# A minibinder against a WbuC family cupin

The target was a WbuC family cupin fold metalloprotein from Escherichia.

Target sequence: MKDNLSFSKLISEAEINSRNRSHLNLHESFSDPIQKTLICCCSNTYIPPHYHKFAHQSELFIRLKGCFSLLIFSVDGVLTRRITIDEENPLYEIKPGVIHTVVALDRHNILLEIKRGPYVESEAKNFPDWVTLENSDNQLDLERLRTLKVGDKLS

Starting binder: MRLFRLSRRARRFRRRYRRELRRMTRAERREAYARILESLLRRSRRSDDEEEIGEFVAVFLELVLEFDLSGLDPGQKRFFARLIARLFRDR

Structure prediction before any mutation:
Amino acid sequence: MKDNLSFSKLISEAEINSRNRSHLNLHESFSDPIQKTLICCCSNTYIPPHYHKFAHQSELFIRLKGCFSLLIFSVDGVLTRRITIDEENPLYEIKPGVIHTVVALDRHNILLEIKRGPYVESEAKNFPDWVTLENSDNQLDLERLRTLKVGDKLS
Amino acid sequence: MRLFRLSRRARRFRRRYRRELRRMTRAERREAYARILESLLRRSRRSDDEEEIGEFVAVFLELVLEFDLSGLDPGQKRFFARLIARLFRDR
């Protein structure tokens, strides 16, 4: 197990991925009561703001490498909080329904995402109407997230 | 590939603490988390078996998500994140 799972492989996969990120599910099955996913992001990774709609679903973000800005939005797209997740502040719990995203700040960044299971496809990410979804060219969307100030509306 | 497969010992540990935490107030759970983290620290110092440590880390993640993370102080959070990160190092 430990010799087959390393940050080096996850990072290499993220660097060549068309979305500039990689994922590894650590749970045994989608029916597991706790779902655990490693996410590697590069400095150019764009993750659209999103939320999870089931009331029982908290997410726990645990920084393992690098640094992230966690951005939290109101329902109408105003940035309400910007939180640094790093070595000094490595854990954050996101309540159900909270619209959020992360912006990776270092060259290579790794986050462990913990959620209640079971995994159901309808429990996947949900996107507010004002969000630009991932496409082949999200550089401007990422730049907007990087520079947005608390109180500003994303679009 | 599975990192957090649970042995009989880890499943027994999970069952015990889940039962105890369910009966506790929020303040009592904060104290219980400290005891669990101390137990994880002792296990990590006494064992070179990263799979075993990973099992108990997985149990703690499950319990914290089930009940409430807010009981951990910043130092405990940093320690826990470093312990988890150790499971994924190339060395």

All structures and binding outcomes here are computed predictions, untested by experiment.

## Helices 3 and 4 and the binder's tail

The first mutant, L61V, was predicted to bind worse than the starting design. L61, in the binder's helix 3, had rested against I114 on a target strand, and the valine version could not be placed reliably. Valine branches close to the backbone and suits helices poorly, which may have mattered more than its smaller size.

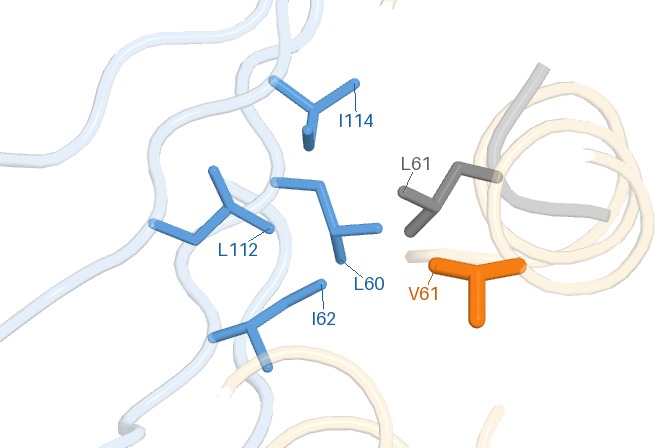
L61V laid onto the earlier pose, with the old side chain gray, the new one orange, and target L60, I62, L112 and I114 blue. Only one of the repeated predictions is pictured each time, with dashes for its possible hydrogen bonds; some don't hold up in repeat predictions, and the text doesn't count them.

A81W brought a large predicted loss. The methyl group of A81, in binder helix 4, had sat against target P90. No dependable complex emerged with tryptophan, suggesting that the helix approached this target loop too closely to admit a bulky ring.

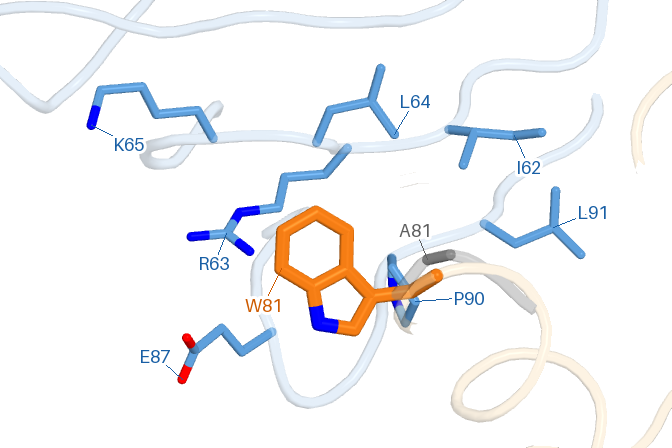
A81W with target I62, L64, E87, P90 and L91.

D90S left predicted binding about the same. D90, in the binder's tail, had touched and hydrogen-bonded to target S6, whereas serine found no lasting partner. Binder L65 also lost its packing against target S58 and R116, while its backbone gained a hydrogen bond to R116. The bond to target S6 seemed dispensable, but the starting sequence remained the working design.

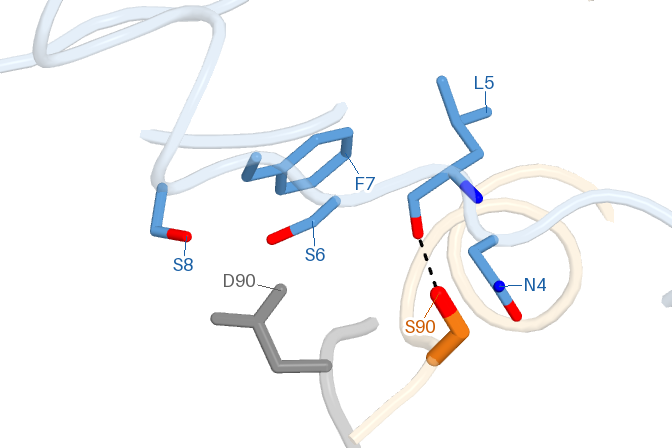
D90S beside target L5, S6, F7 and S8.

E66Y+R78F+I84F was predicted to bind far worse. Binder R78 had lain along target E87, E88 and P90, forming a salt bridge with E88 and a hydrogen bond to its backbone. Binder I84 had met target I62 and L64, and binder E66 had grazed target R116. Phenylalanine cannot reproduce arginine's polar bonds, though any of the three mutations could explain why no reliable complex emerged.

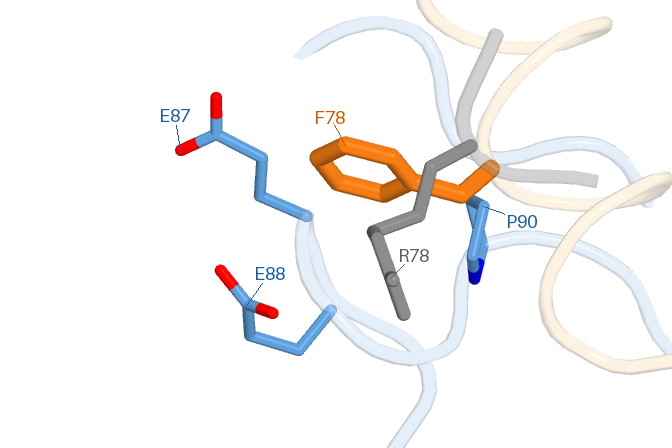
R78F laid onto the earlier pose, with target E87, E88 and P90.

A large predicted loss also followed E66R+K77V+R82K, whose placement was uncertain. Binder K77 had leaned on target L91, and binder R82 had formed a salt bridge with target E87. Valine shortened the first side chain, lysine altered the reach of the second, and E66R put a positive charge near target R116. Their effects could not be separated.

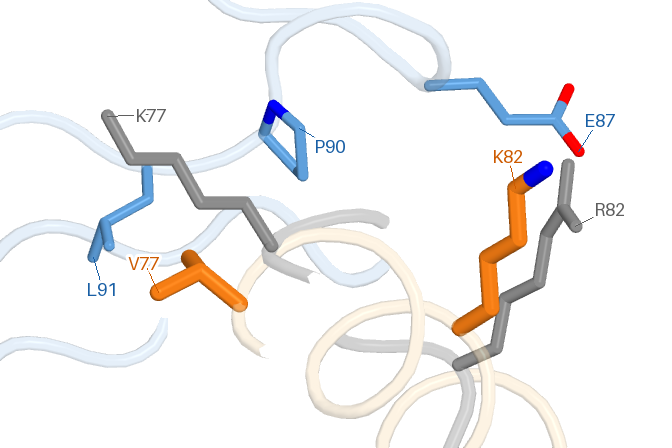
K77V+R82K with target E87, P90 and L91.

## The target's strands and neighboring loops

With L61Y, the binder was predicted to bind worse. Tyrosine kept the contact with target I114 and reached target K36 as well. Elsewhere, binder L65 lost target S58, and binder D68 moved away from the like charge of target E93. These mixed changes did not clearly explain the loss, though the ring may have fitted awkwardly against the strands.

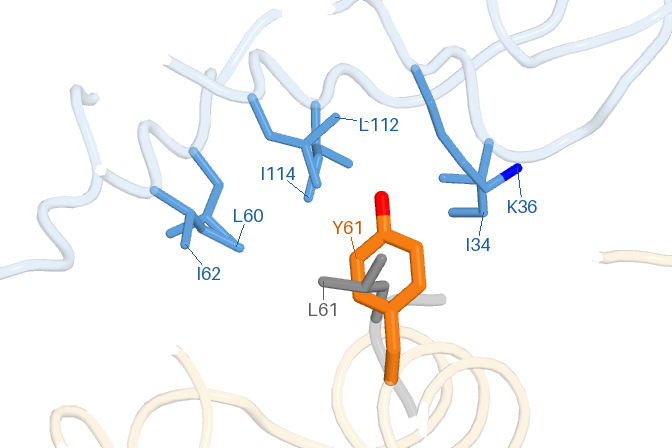
L61Y among target I34, K36, L60 and I114.

F4E+A81L+L87D+D90S gave a large predicted loss, with no trustworthy bound arrangement. F4, in the binder's N-terminal loop, had nestled against target L26 and K36, and glutamate removed that aromatic surface. A81L added bulk beside target P90, while L87D put a charge at a helix position with no regular target contact. Only D90S had been tried alone, with little effect, so suspicion fell on the others.

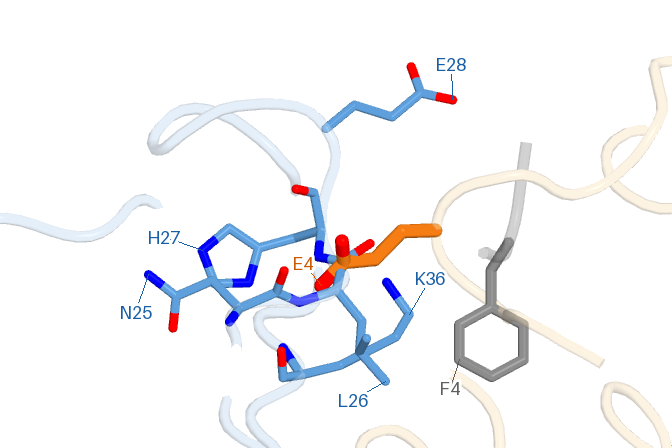
F4E laid onto the earlier pose, with target L26, E28 and K36.

The mutant F80Y was predicted to bind far worse. F80, in binder helix 4, had only brushed target L91, yet adding a hydroxyl left the binder without a convincing position. So faint a contact did not explain the result. One possibility is that the ring occupied a nonpolar space where a hydroxyl could find no partner.

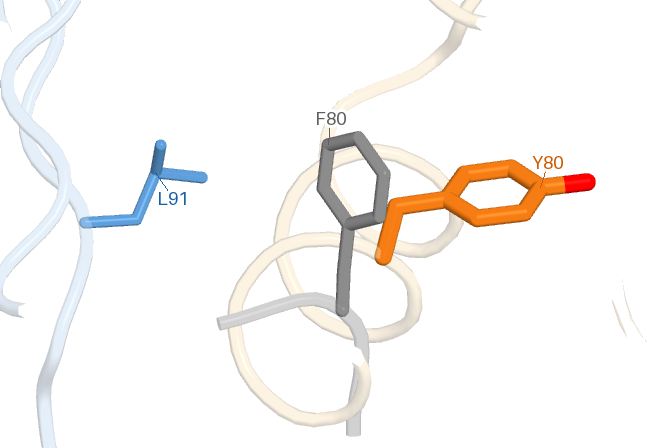
F80Y beside target L91.

For L65K+E66S+R78F+D90E, the predicted loss was large, and no complex could be modelled with confidence. Binder L65 had lain against target S58, I114, K115 and R116, so lysine brought a positive charge toward both hydrophobic and basic residues. R78F again removed the salt bridge to target E88. Either could have been costly, and the mutations near target R116 (E66S) and S6 (D90E) could not be excluded.

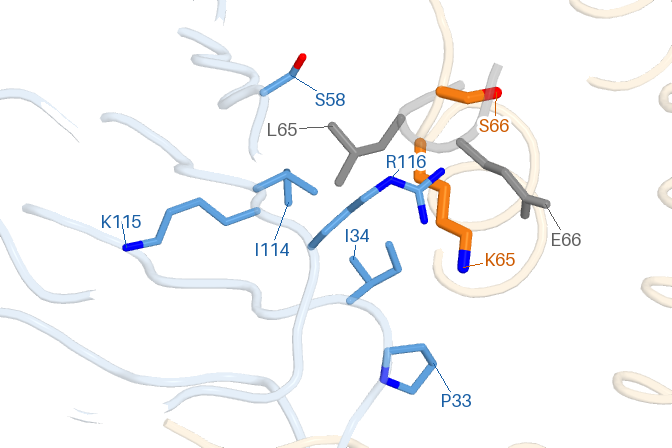
L65K+E66S laid onto the earlier pose, with target I34, S58, I114, K115 and R116.

L61Q+R78Y+R82Y was likewise predicted to bind far worse, and its position remained unresolved. Glutamine put a polar amide where leucine had met target I114, and the tyrosines removed the positive charges paired with target E87 and E88. A hydrophobic patch and an acidic loop had plausibly lost suitable partners together. The working design was still the starting sequence.

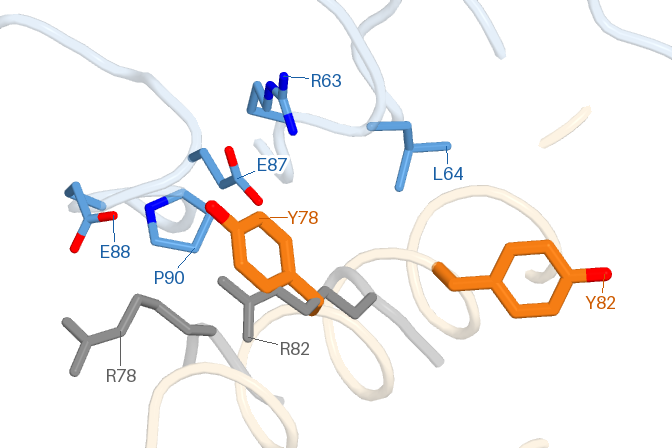
R78Y+R82Y laid onto the earlier pose, with target E87, E88 and P90.

## The rim and the target's N-terminal segment

E50K produced a predicted gain and became the working design. E50, in binder helix 3, had made only glancing contact with target K2, and lysine had no steady partner. Elsewhere, binder A85 gained target F7 and binder F88 lost target L64. Binder L65 gave up packing against target S58 and K115, while its backbone gained a hydrogen bond to target R116. Any benefit was apparently indirect, since no contact of the new lysine explained it.

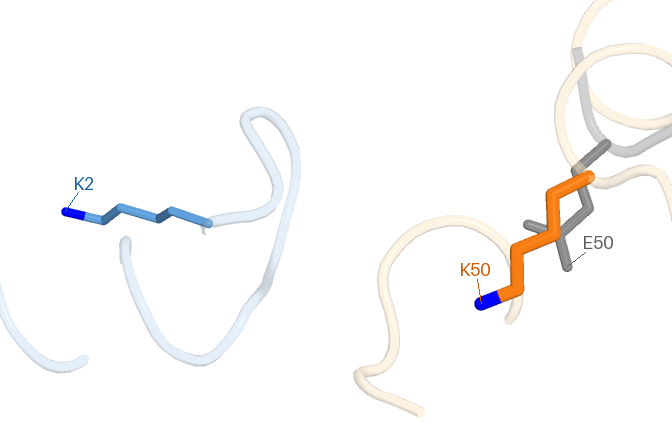
E50K with target K2.

Added to that design, D48G+K77Q+R86E+R89E was predicted to bind better, and all four mutations were carried forward. Binder Q77 touched target P90 as well as L91, which lysine had already reached. Binder E89 settled against target F7, where arginine had made no lasting contact. Binder positions 48 and 86 stayed unengaged. The added packing may have helped, as may trimming the binder's considerable positive charge, but no single mutation could be credited.

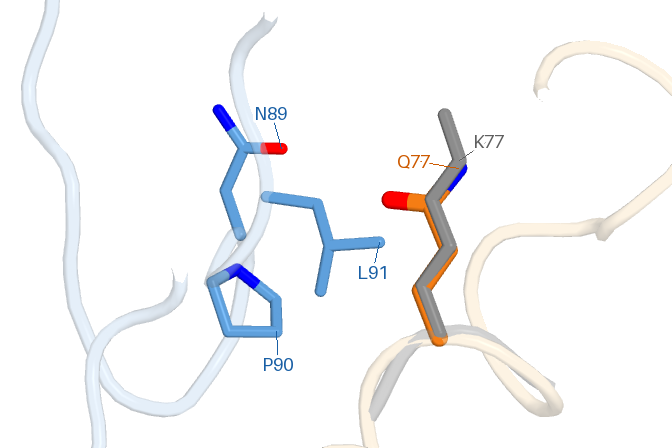
K77Q beside target N89, P90 and L91.

L3R led to a predicted loss and was dropped. L3, in the binder's N-terminal loop, had skimmed target L26, and arginine only skimmed target L26, H27 and E28. It formed no salt bridge despite the nearby acid, and these marginal contacts left the loss unexplained.

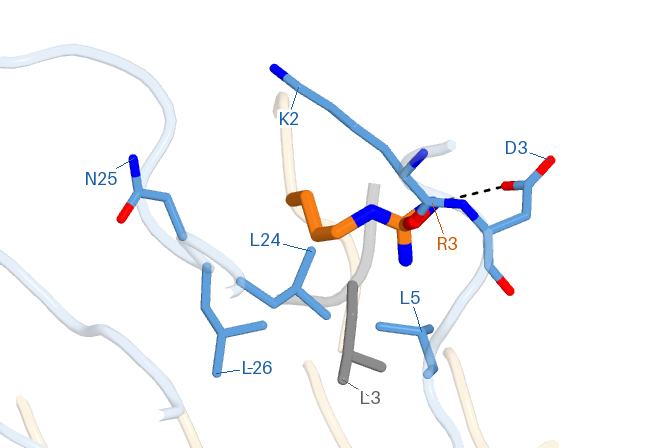
L3R with the old binder laid onto the new pose, near target K2, D3, L5 and L26.

R14Q+A32V+L61A+A85E made little difference to predicted binding and was not kept. Binder positions 14 and 32 had no steady target contacts. Binder A61 only grazed target L60 and I114, while binder E85 traded alanine's packing against target F7 and L64 for faint contact with R63 and L64.

The binder shifted, its E62 gaining a salt bridge with target K36 and its L65 reaching target S58 and E59. It lost the hydrogen bond from L65 to target R116, and both the F88 backbone bond and the E89 packing with target F7. Gains along the strands may have offset losses at the rim.

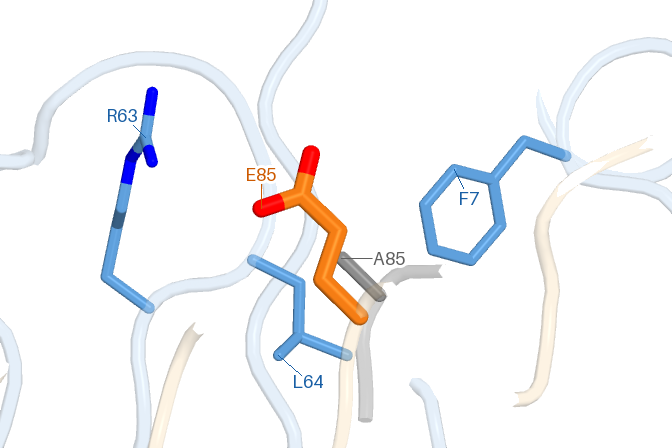
A85E with target F7, R63 and L64.

F4I was predicted to bind far worse. The binder's phenylalanine had lain against target L26 and K36, but isoleucine left that site and merely brushed target D32 and P33. In the shifted complex, binder R78 lost its salt bridge to target E88, although binder R82 gained one to target E87 and binder L69 met target L91. Hydrophobicity alone seemed insufficient at binder position 4, where the reach and flat face of the ring probably mattered.

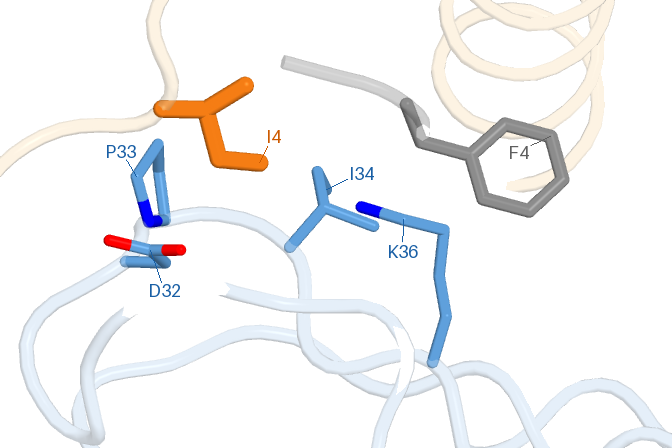
F4I with the old binder laid onto the new pose, near target D32, P33, I34 and K36.

## The hydrophobic face of the target's strands

E51R+I84L+R91Q caused a large predicted loss. In the working design, binder I84 touched target I62, L64 and L112. Leucine kept I62 and L64 but missed L112, while binder F88 regained target L64. Binder positions 51 and 91 made no steady contact before or after. A poorer shape at binder position 84 was a plausible cause, although the two charge changes could have acted indirectly.

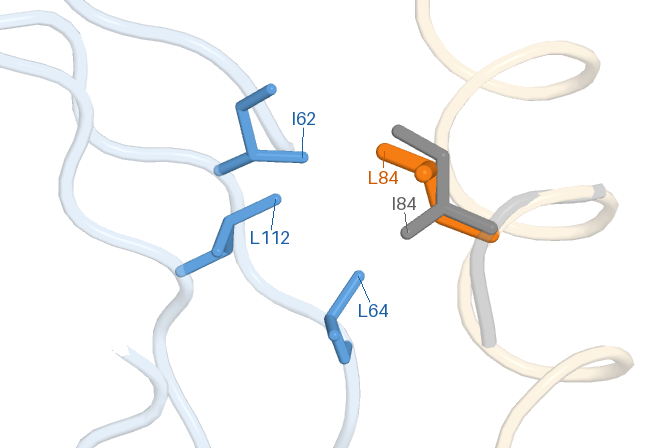
I84L with target I62, L64 and L112.

L61A+L65Y+G71L was predicted to bind better and became the working design. Binder L65 had been held by a hydrogen bond from its backbone to target R116. Tyrosine spread across target I34, S58, E59, L60, I114, K115 and R116, and hydrogen-bonded to the S58 side chain and the backbones of S58 and R116. Binder E62 gained a salt bridge with target K36, binder E66 met target I34, and binder L69 reached target L91.

Binder A61 scarcely reached target I114, and binder position 71 remained unengaged. Tyrosine's ring and hydroxyl seemed well matched to a hydrophobic surface edged with polar groups, and alanine one turn away may have made room. Neither effect was tested alone.

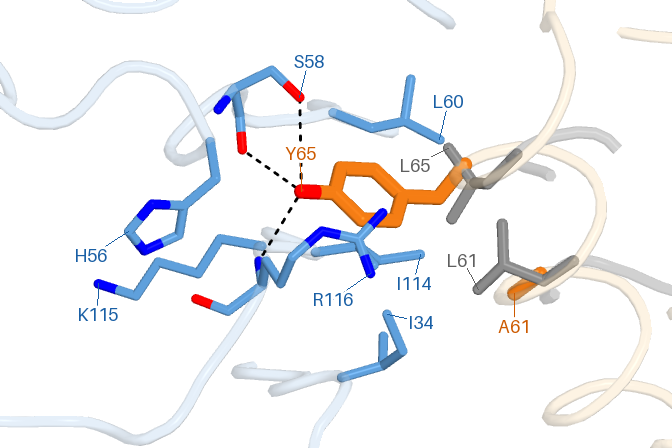
L61A+L65Y among target I34, S58, L60, I114, K115 and R116.

M1Y+A61V+E66S+F88Y resulted in a large predicted loss and was not kept. Binder Y88 retained target L5 and F7, including the backbone bond to F7, but lost phenylalanine's contacts with target L26 and L38. Binder Y1 left target L5 for faint contacts elsewhere, binder S66 loosened from target I34, and binder R78 lost target E87.

Binder V61 did rest against target I114, and binder D90 gained a hydrogen bond to the backbone of target S8. Binder Y65 reached target E93 and rearranged its bond with target R116. These changes did not compensate. The hydroxyl at binder position 88 may have been unwelcome among the target's leucines, but it was only one of four mutations.

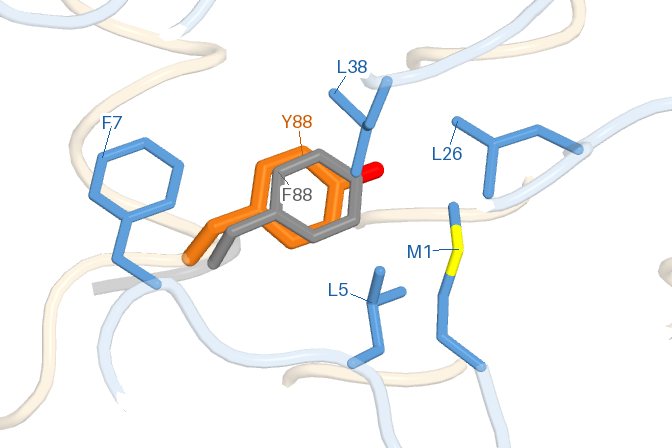
F88Y with target L5, F7, L26 and L38.

## The interface as a whole

The best design carried D48G+E50K+L61A+L65Y+G71L+K77Q+R86E+R89E. It was predicted to bind far better than the start, and its interface was modelled with confidence.

Final binder: MRLFRLSRRARRFRRRYRRELRRMTRAERREAYARILESLLRRSRRSGDKEEIGEFVAVFAELVYEFDLSLLDPGQQRFFARLIAELFEDR

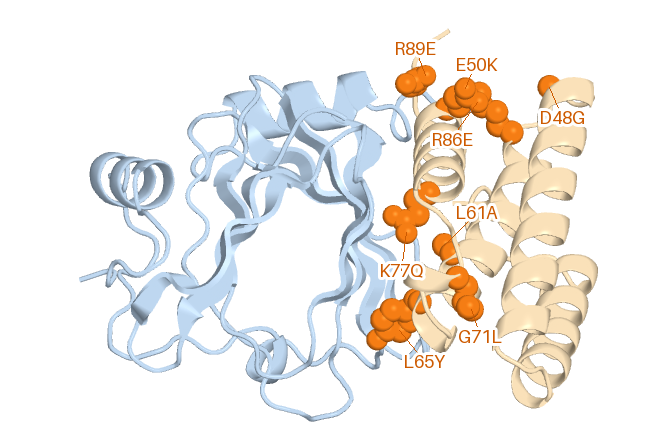
The final complex, with the target pale blue, the binder pale orange and the side chains that differ from the start as orange spheres.

The predictions favored a binder that covered the target's strands with closely fitted hydrophobic side chains. Tyrosine at binder position 65, accompanied by alanine at 61, combined broad packing with hydrogen bonds to target S58 and R116. Binder L69 covered target L60 and L91, and binder I84 met target I62, L64 and L112. Phenylalanine was favored at binder position 4, against target L26 and K36, and less certainly at 88, against target L5, F7, L26 and L38.

Around this center, the favored design set a small A81 and a polar Q77 against target P90. Complementary charges lined the edge: binder R5 paired with target E28, binder E62 with target K36, and binder R82 with target E87, while binder R78 lay along the same acidic loop. Binder D90 bonded to target S6 and S8, although serine had been tolerated in its place.

Single mutations in the binder argued against arginine at 3, isoleucine at 4, valine or tyrosine at 61, tyrosine at 80 and tryptophan at 81. Combined mutations gave less direct warnings against lysine at 65, aromatic replacements for R78 and R82, leucine at 84 and tyrosine at 88. Overall, the predictions favored exact shape in the hydrophobic center, where even conservative substitutions could be costly, and hydroxyl groups where the target offered hydrogen-bonding partners.